Biochemist: The target is a PIN domain-containing protein from Spirochaetaceae, or possibly one domain of it: MKHNQQLEQMWLLSIGCYVPDGTVRGAVEVKNYDAKRKKNSYISGINFWEIALKYSLGTLEFNGLNPEQISEVSMEAGYHVAELDYKVFASYYKLPKKENHKDPFDRMLIWQAIQNDYTLITKDEKIEQYVPDGLKVIVGT

The starting binder, our first template, is an 81-residue minibinder: QNESDESEETEELLDLLEKLFDKVALLLAEEVAKGSSPDEIVKKVEKLFDNTLKSNDLSEKEKEPLRQFRDFLVSVIRRSQ

Backbone model:
């Protein structure tokens, strides 16, 4: 029982993360990524804020669901919320910049994962370049 | 106003967010090191966001998510005390 609590996983919502056509359409699609692990998986507040932003900009469509509904479906599926401590934001400047990866939501999510020792799940191979910075990551296909 | 301007506005907003995240991080690091109170930190965060909203040519569609981020960050700061 206690040893399962030490294997916390955080998953990343990003465009093209893990759908058949290479795009991510929201938290519902992400929750189906690893259904047998979802009881031990977390969604960050950063994920929901990014979803809300992209929805308001019209660059994210998710089968007629709005961000609040995506949030509700995620919680009903049994995902936990990885709460943010502002100390994560206060230390974020320590994460080395990468020439070919600038997305501030991804970078903050990576930093949250490093600081809290979460394993990040993603389809974005560029995120592996943060492993030397302390990131534990699983790249899905 | 309609064609690729939306694509350019989105890219410009993402660049702004990258820089804003850096500024927020450095502001918080400095205030934490000084031992500032949550209320002092909140005032400076709000001023940073207000300056960002005023200094950039942003539509209301672009401003609303920035206000949501400001409010989220303020709530996190107050909850951490």
């Amino acid at each position: 029982m206690k040893h399962n609590q030490q294997l916390e996983q955080m998953w990343l919502l990003s465009i093209g993360c893990y759908v058949p056509d290479g795009t991510v359409r929201g938290a519902v699609e992400v929750k189906n990524y690893d259904a047998k692990r979802k009881k031990n998986s977390y969604i960050s507040g950063i994920n929901f804020w990014e979803i809300a932003l992209k929805y308001s900009l019209g660059t994210l469509e998710f089968n007629g669901l709005n961000p609040e509904q995506i949030s509700e479906v995620s919680m009903e599926a049994g995902y936990h919320v990885a709460e943010l401590d502002y100390k994560v934001f206060a230390s974020y400047y320590k994460l080395p910049k990468k020439e070919n990866h600038k997305d501030p939501f991804d970078r903050m999510l990576i930093w949250q994962a490093i600081q809290n020792d979460y394993t990040l799940i993603t389809k974005d191979e560029k995120i592996e370049q943060y492993v030397p910075d302390g990131l534990k990551v699983i790249v899905g296909t | 106003q309609n064609e690729s301007d939306e694509s350019e506005e989105t890219e410009e907003l993402l660049d702004l967010l990258e820089k804003l995240f850096d500024k927020v991080a450095l502001l918080l690091a400095e205030e934490v090191a000084k031992g500032s109170s949550p209320d002092e930190i909140v005032k400076k965060v709000e001023k940073l966001f207000d300056n960002t909203l005023k200094s950039n040519d942003l539509s209301e569609k672009e401003k609303e998510p920035l206000r949501q981020f400001r409010d989220f960050l303020v709530s996190v700061i107050r909850r951490s005390q």

Where do they meet?

Structural biologist: Binder helices 1 and 3 cover a largely hydrophobic target surface that includes Trp49, Leu53, Leu57, Tyr86, Phe89, Tyr92, Tyr93, Pro104 and Phe105, with Lys54 and Lys97 nearby. All the structures and outcomes here are computed, not measured.

Biochemist: Take binder Ala25 to Pro with Ser80 to Gln. Ala25 rests against target Tyr92, and Ser80 against Tyr86.

Structural biologist: Predicted binding is weaker, and the binder has no reliable placement. Proline probably disrupts helix 1, though the two changes can't be separated.

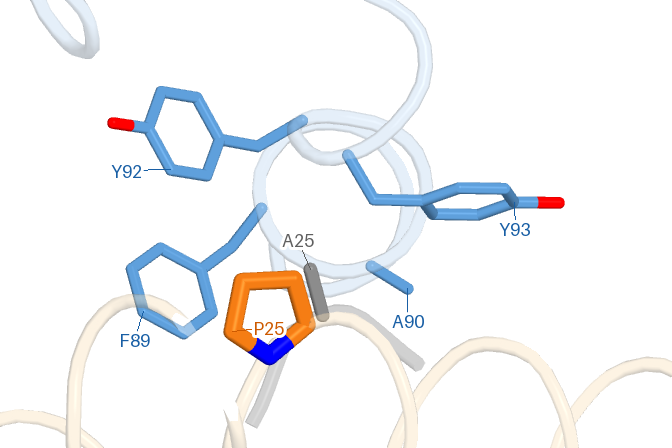
Ala25 to Pro near target Phe89, Ala90, Tyr92 and Tyr93, with the old side chain gray, the new one orange and target residues blue. Only one of the repeated predictions is pictured each time, with dashes for its possible hydrogen bonds; the text goes by what most predictions agree on, which may be fewer bonds.

Biochemist: What about Val76 to Ser? That helix 3 valine touches target Asp85 and Tyr86.

Structural biologist: Predicted affinity is much higher, and this becomes the template. Ser76 hydrogen-bonds to the target backbone at Leu84 and Tyr86. A small hydroxyl likely satisfies polar groups that valine could only cover.

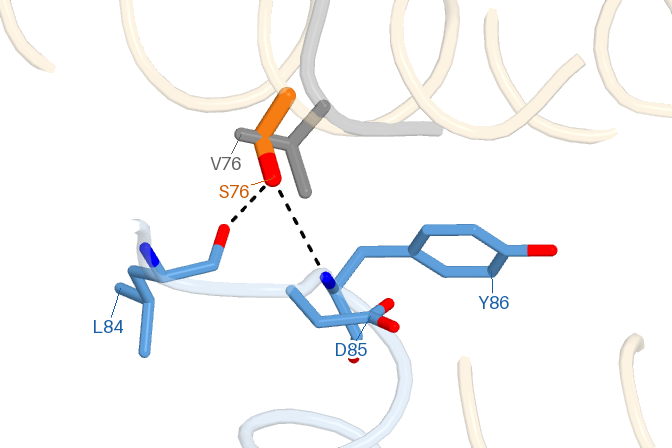
Val76 to Ser beside target Leu84, Asp85 and Tyr86.

Biochemist: On helix 1, Thr10 to Glu with Phe21 to Leu? Thr10 has no regular partner, while Phe21 meets target Trp49, Phe89, Pro104 and Met108.

Structural biologist: The modelled interaction gets stronger, so both are carried forward. Glu10 lies against target Leu57, forms a salt bridge with Lys54 and hydrogen-bonds to Thr59. Leu21 keeps the old contacts except Trp49. The added polar contacts may explain the gain, but neither change is tested alone.

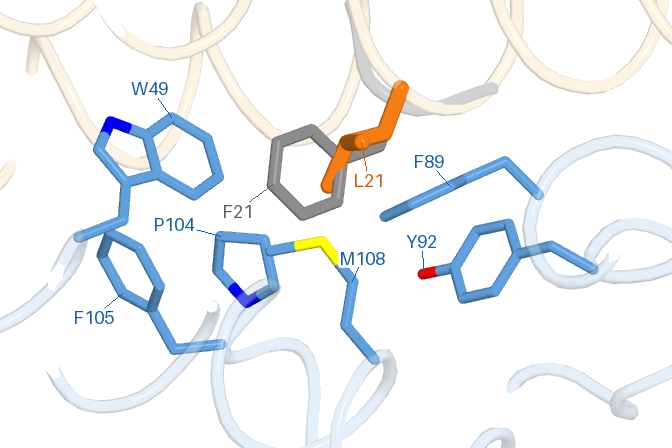
Phe21 to Leu among target Trp49, Phe89, Tyr92, Pro104, Phe105 and Met108.

Biochemist: Suppose we change Glu10 to Lys, at that contact with target Lys54, Leu57 and Thr59.

Structural biologist: That is predicted to be very damaging, so Glu10 stays. Lys10 finds no lasting partner. Reversing the charge removes the salt bridge and presumably brings repulsion from Lys54.

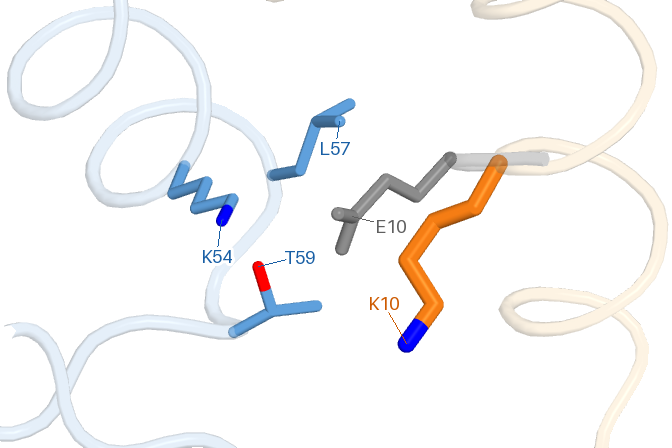
Glu10 to Lys near target Lys54, Leu57 and Thr59.

Biochemist: And Leu17 to Thr with Asp22 to Gln? Leu17 touches target Trp49, Pro104 and Phe105, and Asp22 forms a salt bridge with Lys97.

Structural biologist: Predicted binding is much weaker, with no trustworthy model of the complex. Threonine is smaller and more polar than leucine, and glutamine is uncharged, so hydrophobic contact and charge pairing may both suffer.

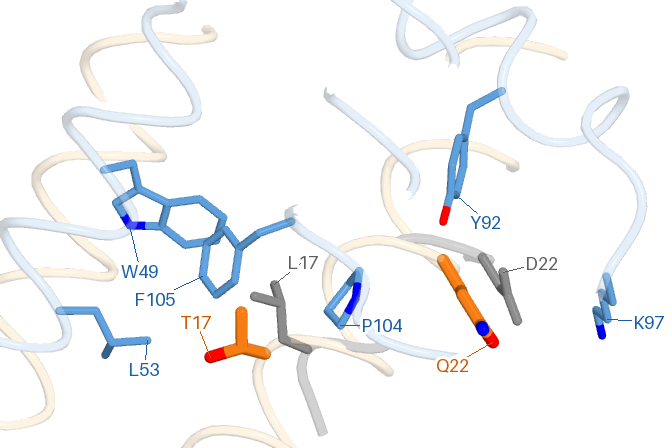
Leu17 to Thr and Asp22 to Gln, with target Trp49, Leu53, Tyr92, Lys97, Pro104 and Phe105.

Biochemist: How does Pro38 to His fare with Leu73 to Ile? Pro38, in helix 2, makes no consistent target contact; Leu73, in helix 3, touches target Phe89.

Structural biologist: Predicted affinity is lower, and the template stands. His38 hydrogen-bonds to target Tyr86 and Ile73 still meets Phe89, but Glu10 loses its salt bridge. The binder may sit a little differently, though which change is responsible is unclear.

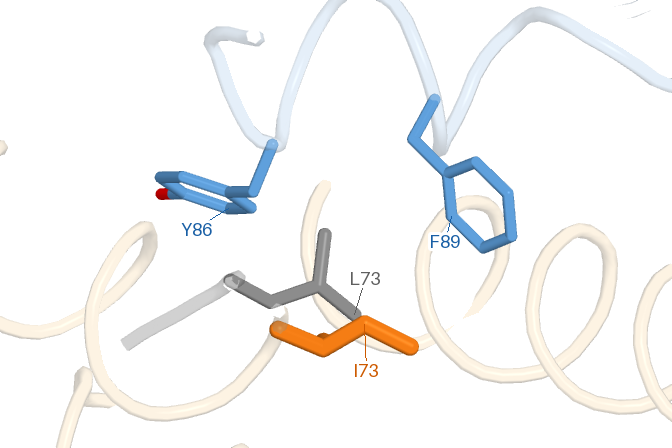
Leu73 to Ile beside target Tyr86 and Phe89.

Biochemist: What does Asp22 to Gln do alone, in place of the salt bridge to target Lys97?

Structural biologist: The modelled interaction gets weaker, so Asp22 stays. Gln22 leans against target Tyr92, and binder Glu18 picks up Tyr92 and Arg107, apparently without making up for the lost charge pair. The milder drop suggests that Thr17 added to the damage in the earlier design.

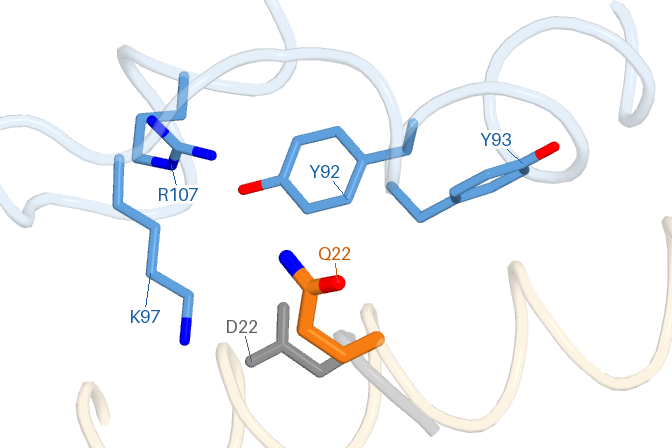
Asp22 to Gln near target Tyr92, Tyr93, Lys97 and Arg107.

Biochemist: Consider Ile77 to Met, where helix 3 lies against target Tyr86.

Structural biologist: We keep isoleucine, because predicted affinity is much lower. Met77 also touches Tyr86, so the contacts don't explain it. Perhaps a flexible chain fits the ring less snugly.

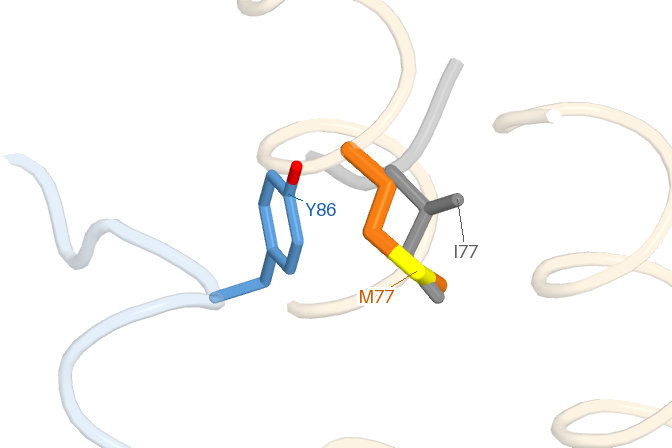
Ile77 to Met against target Tyr86.

Biochemist: One turn along, Ser80 also touches target Tyr86. What about Ser80 to Tyr?

Structural biologist: This is predicted to be highly damaging and isn't kept. Tyr80 reaches target Glu83, Asp85 and Tyr86, but Glu10 loses its salt bridge and Leu17 leaves target Pro104. The bulky ring may shift the whole binder.

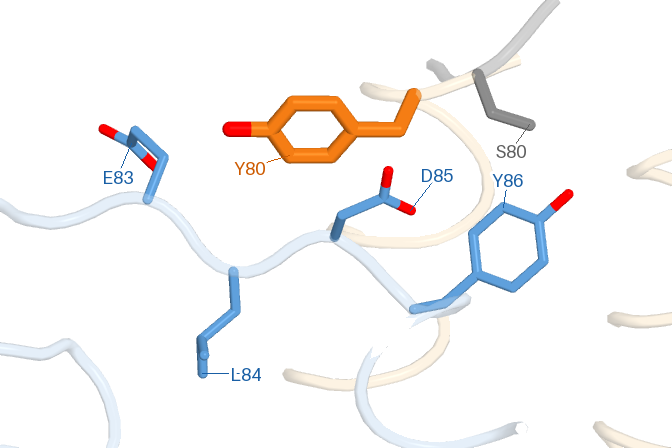
Ser80 to Tyr beside target Glu83, Leu84, Asp85 and Tyr86.

Biochemist: And Glu6 to Pro with Pro38 to His? Glu6 only grazes target Leu57, Gly58 and Thr59, and Pro38 has no regular partner.

Structural biologist: Predicted binding is weaker, so neither stays. Pro6 loses those light contacts, His38 just brushes target Tyr86, and Glu10's salt bridge disappears. Proline might disturb the start of helix 1, but His38 could also be responsible.

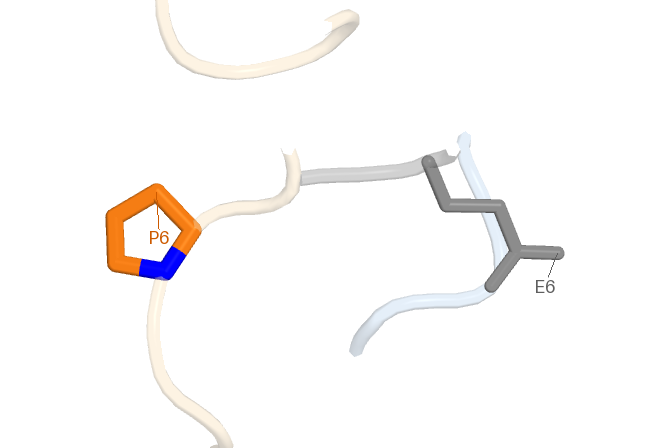
Glu6 to Pro, with the old binder laid onto the new pose and no target residue close enough to draw.

Biochemist: Glu62, in helix 3, makes only glancing contact with target Leu57. What happens with Glu62 to Trp?

Structural biologist: The template holds, since the modelled interaction gets weaker. Trp62 settles against Leu57, but binder Pro65 loses its backbone hydrogen bond to target Trp49. Accommodating the ring may cost more than it gains.

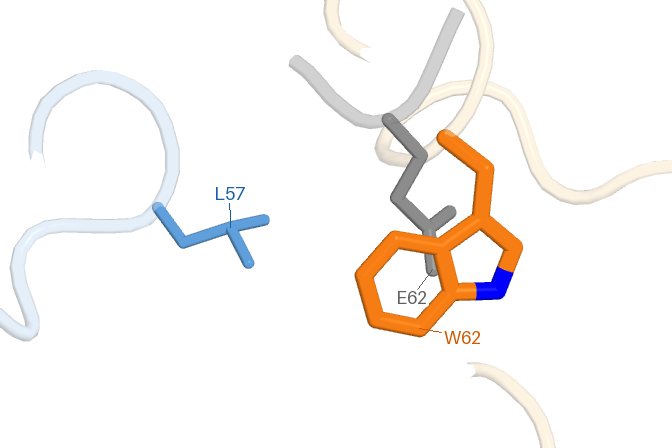
Glu62 to Trp beside target Leu57.

Biochemist: Take the binder's Phe49 to Ile with Ser80 to Gly. Phe49, in helix 2, has no persistent target contact; Ser80 touches target Tyr86.

Structural biologist: The pair is predicted to be advantageous and gives the new template. Neither new residue holds a target contact, and binder Leu28 loses Tyr86, so the contacts offer no explanation. Glycine might relieve crowding, or Ile49 might alter the binder's own packing.

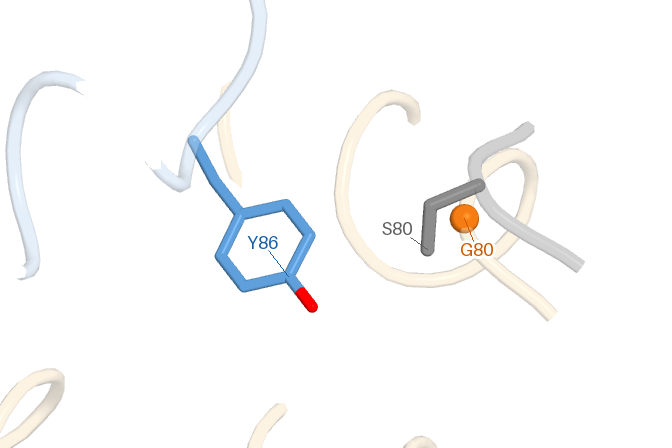
Ser80 to Gly near target Tyr86.

Biochemist: What about Phe72 to Trp with Arg79 to Tyr, both in helix 3? Phe72 touches target Leu84, Asp85 and Phe89, while Arg79 skims Leu84.

Structural biologist: Predicted affinity is lower, and both are dropped. Trp72 keeps Leu84 but trades Asp85 and Phe89 for target Gly45 and Ile46; Tyr79 has no stable partner. Binder Leu73 also loses Phe89. The larger ring may unsettle this cluster, though Tyr79 could contribute.

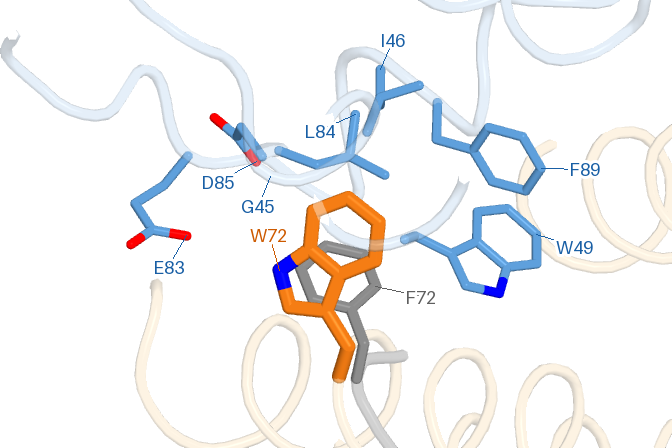
Phe72 to Trp among target Gly45, Ile46, Trp49, Glu83, Leu84, Asp85 and Phe89.

Biochemist: Now Glu6 to Pro with Leu73 to Ile? In this template Glu6 brushes target Gly58 and Thr59, and Leu73 meets Tyr86 and Phe89.

Structural biologist: The modelled interaction gets much weaker, so the template is unchanged. Ile73 retains both aromatic partners, while Pro6 has no contact. Binder Lys61 loses its backbone hydrogen bond to target Ser56, and Glu10 no longer rests against Thr59. Either change could be shifting the helices.

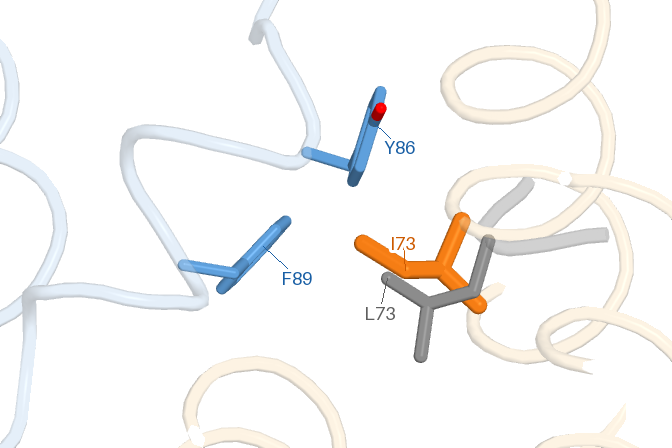
Leu73 to Ile with target Tyr86 and Phe89.

Biochemist: Binder Phe69 touches both target Trp49 and Phe89. How does Phe69 to Met compare?

Structural biologist: Predicted binding is far weaker, and Phe69 stays. Met69 reaches only Trp49, and neighbouring Phe72 loses Asp85 and Phe89. A broad, rigid ring seems necessary to span the two target aromatics.

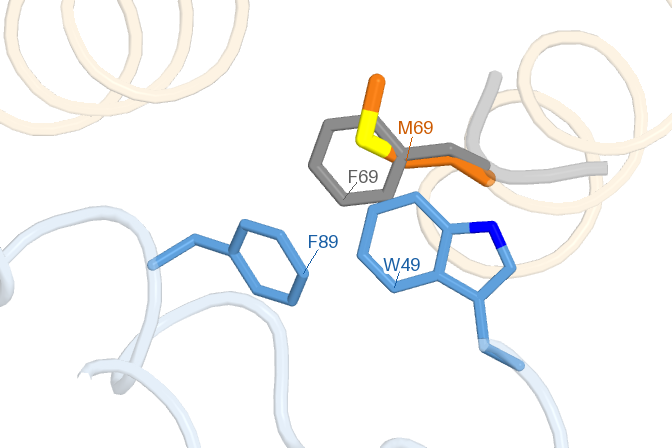
Phe69 to Met near target Trp49 and Phe89.

Biochemist: And Leu73 to Ile by itself, against target Tyr86 and Phe89?

Structural biologist: Predicted affinity is much lower, so leucine remains. Ile73 keeps only Phe89, and Lys61 again loses its hydrogen bond. The previous isoleucine design kept Tyr86 and also fared badly, so that lost contact can't be the whole reason. Branching close to the backbone may suit this helical position poorly.

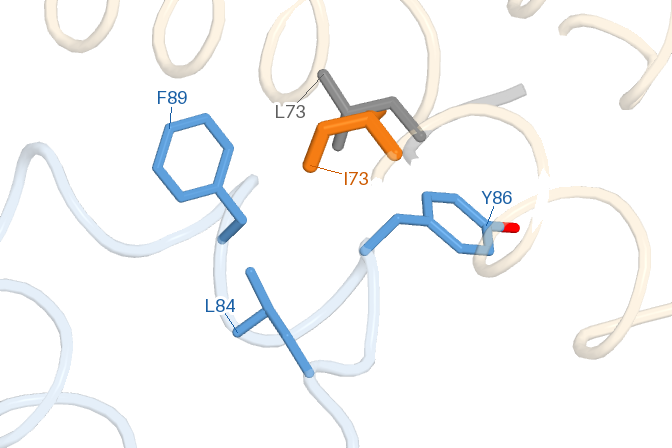
Leu73 to Ile near target Leu84, Tyr86 and Phe89.

Biochemist: What about Pro38 to His with Ile77 to Leu? Pro38 lacks a regular partner, and Ile77 lies against target Tyr86.

Structural biologist: Together they are predicted to be strongly damaging, and neither is kept. Both new residues touch Tyr86, with His38 adding a hydrogen bond, but binder Lys61 and Pro65 lose their backbone hydrogen bonds to target Ser56 and Trp49. Rearrangement around Tyr86 may loosen the other end of helix 3.

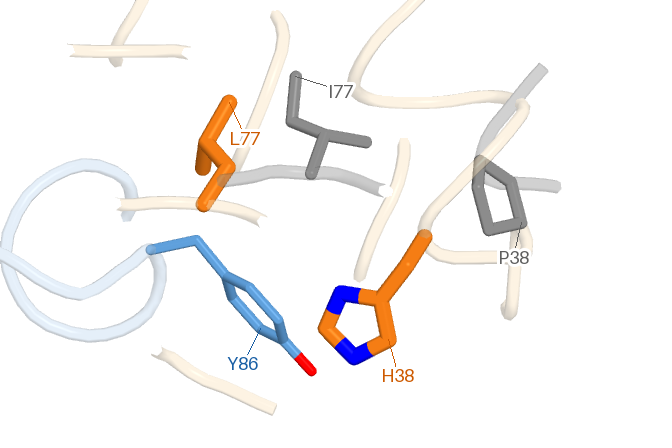
Ile77 to Leu and Pro38 to His around target Tyr86.

Biochemist: And Ile77 to Leu alone, at that same Tyr86 contact?

Structural biologist: The modelled interaction gets much weaker here too, so the loss doesn't require His38. Leu77 still touches Tyr86, and binder Phe72 loses Asp85, which explains little. Taken with methionine, this suggests that isoleucine's shape matters beyond its hydrophobicity.

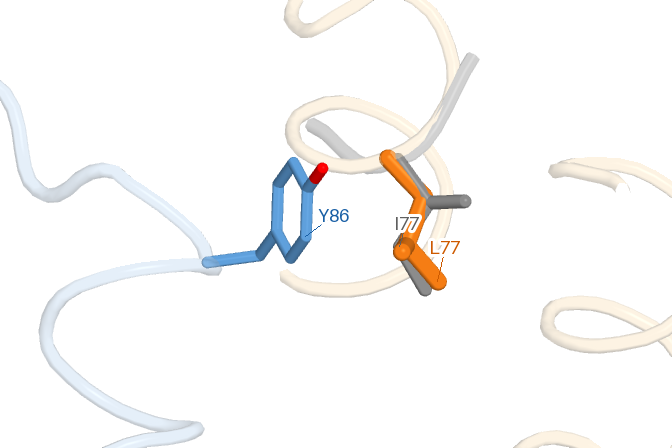
Ile77 to Leu against target Tyr86.

Biochemist: Which design is best overall?

Structural biologist: The template carrying Thr10 to Glu, Phe21 to Leu, Phe49 to Ile, Val76 to Ser and Ser80 to Gly. Its interface is confidently modelled, and predicted binding is much stronger than at the start: QNESDESEEEEELLDLLEKLLDKVALLLAEEVAKGSSPDEIVKKVEKLIDNTLKSNDLSEKEKEPLRQFRDFLVSSIRRGQ

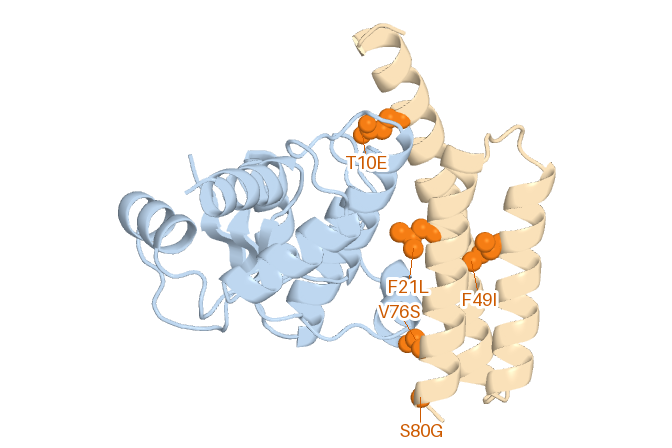
The whole final complex, with the target pale blue, the binder pale orange and side chains that differ from the start as orange spheres.

Biochemist: So what does this target want from a binder?

Structural biologist: The predictions favor a closely fitted hydrophobic face with polar partners around it. On helix 1, leucines at 13, 14, 17 and 21 cover the target from Leu53 and Leu57 across Pro104 and Phe105 to Phe89. On helix 3, Phe69 spans target Trp49 and Phe89, Phe72 sits alongside, and Leu73 and Ile77 meet Tyr86. Acidic side chains at binder positions 10 and 22 pair with target Lys54 and Lys97, and serine at 76 hydrogen-bonds to the backbone at Tyr86.

They disfavor reversing the charge at 10, neutralizing 22, placing bulky aromatics at 62 or 80, and probably introducing proline into helix 1. Even conservative hydrophobic swaps at 69, 73 and 77 are predicted to be very damaging, so side-chain shape appears to matter more than simply adding contacts.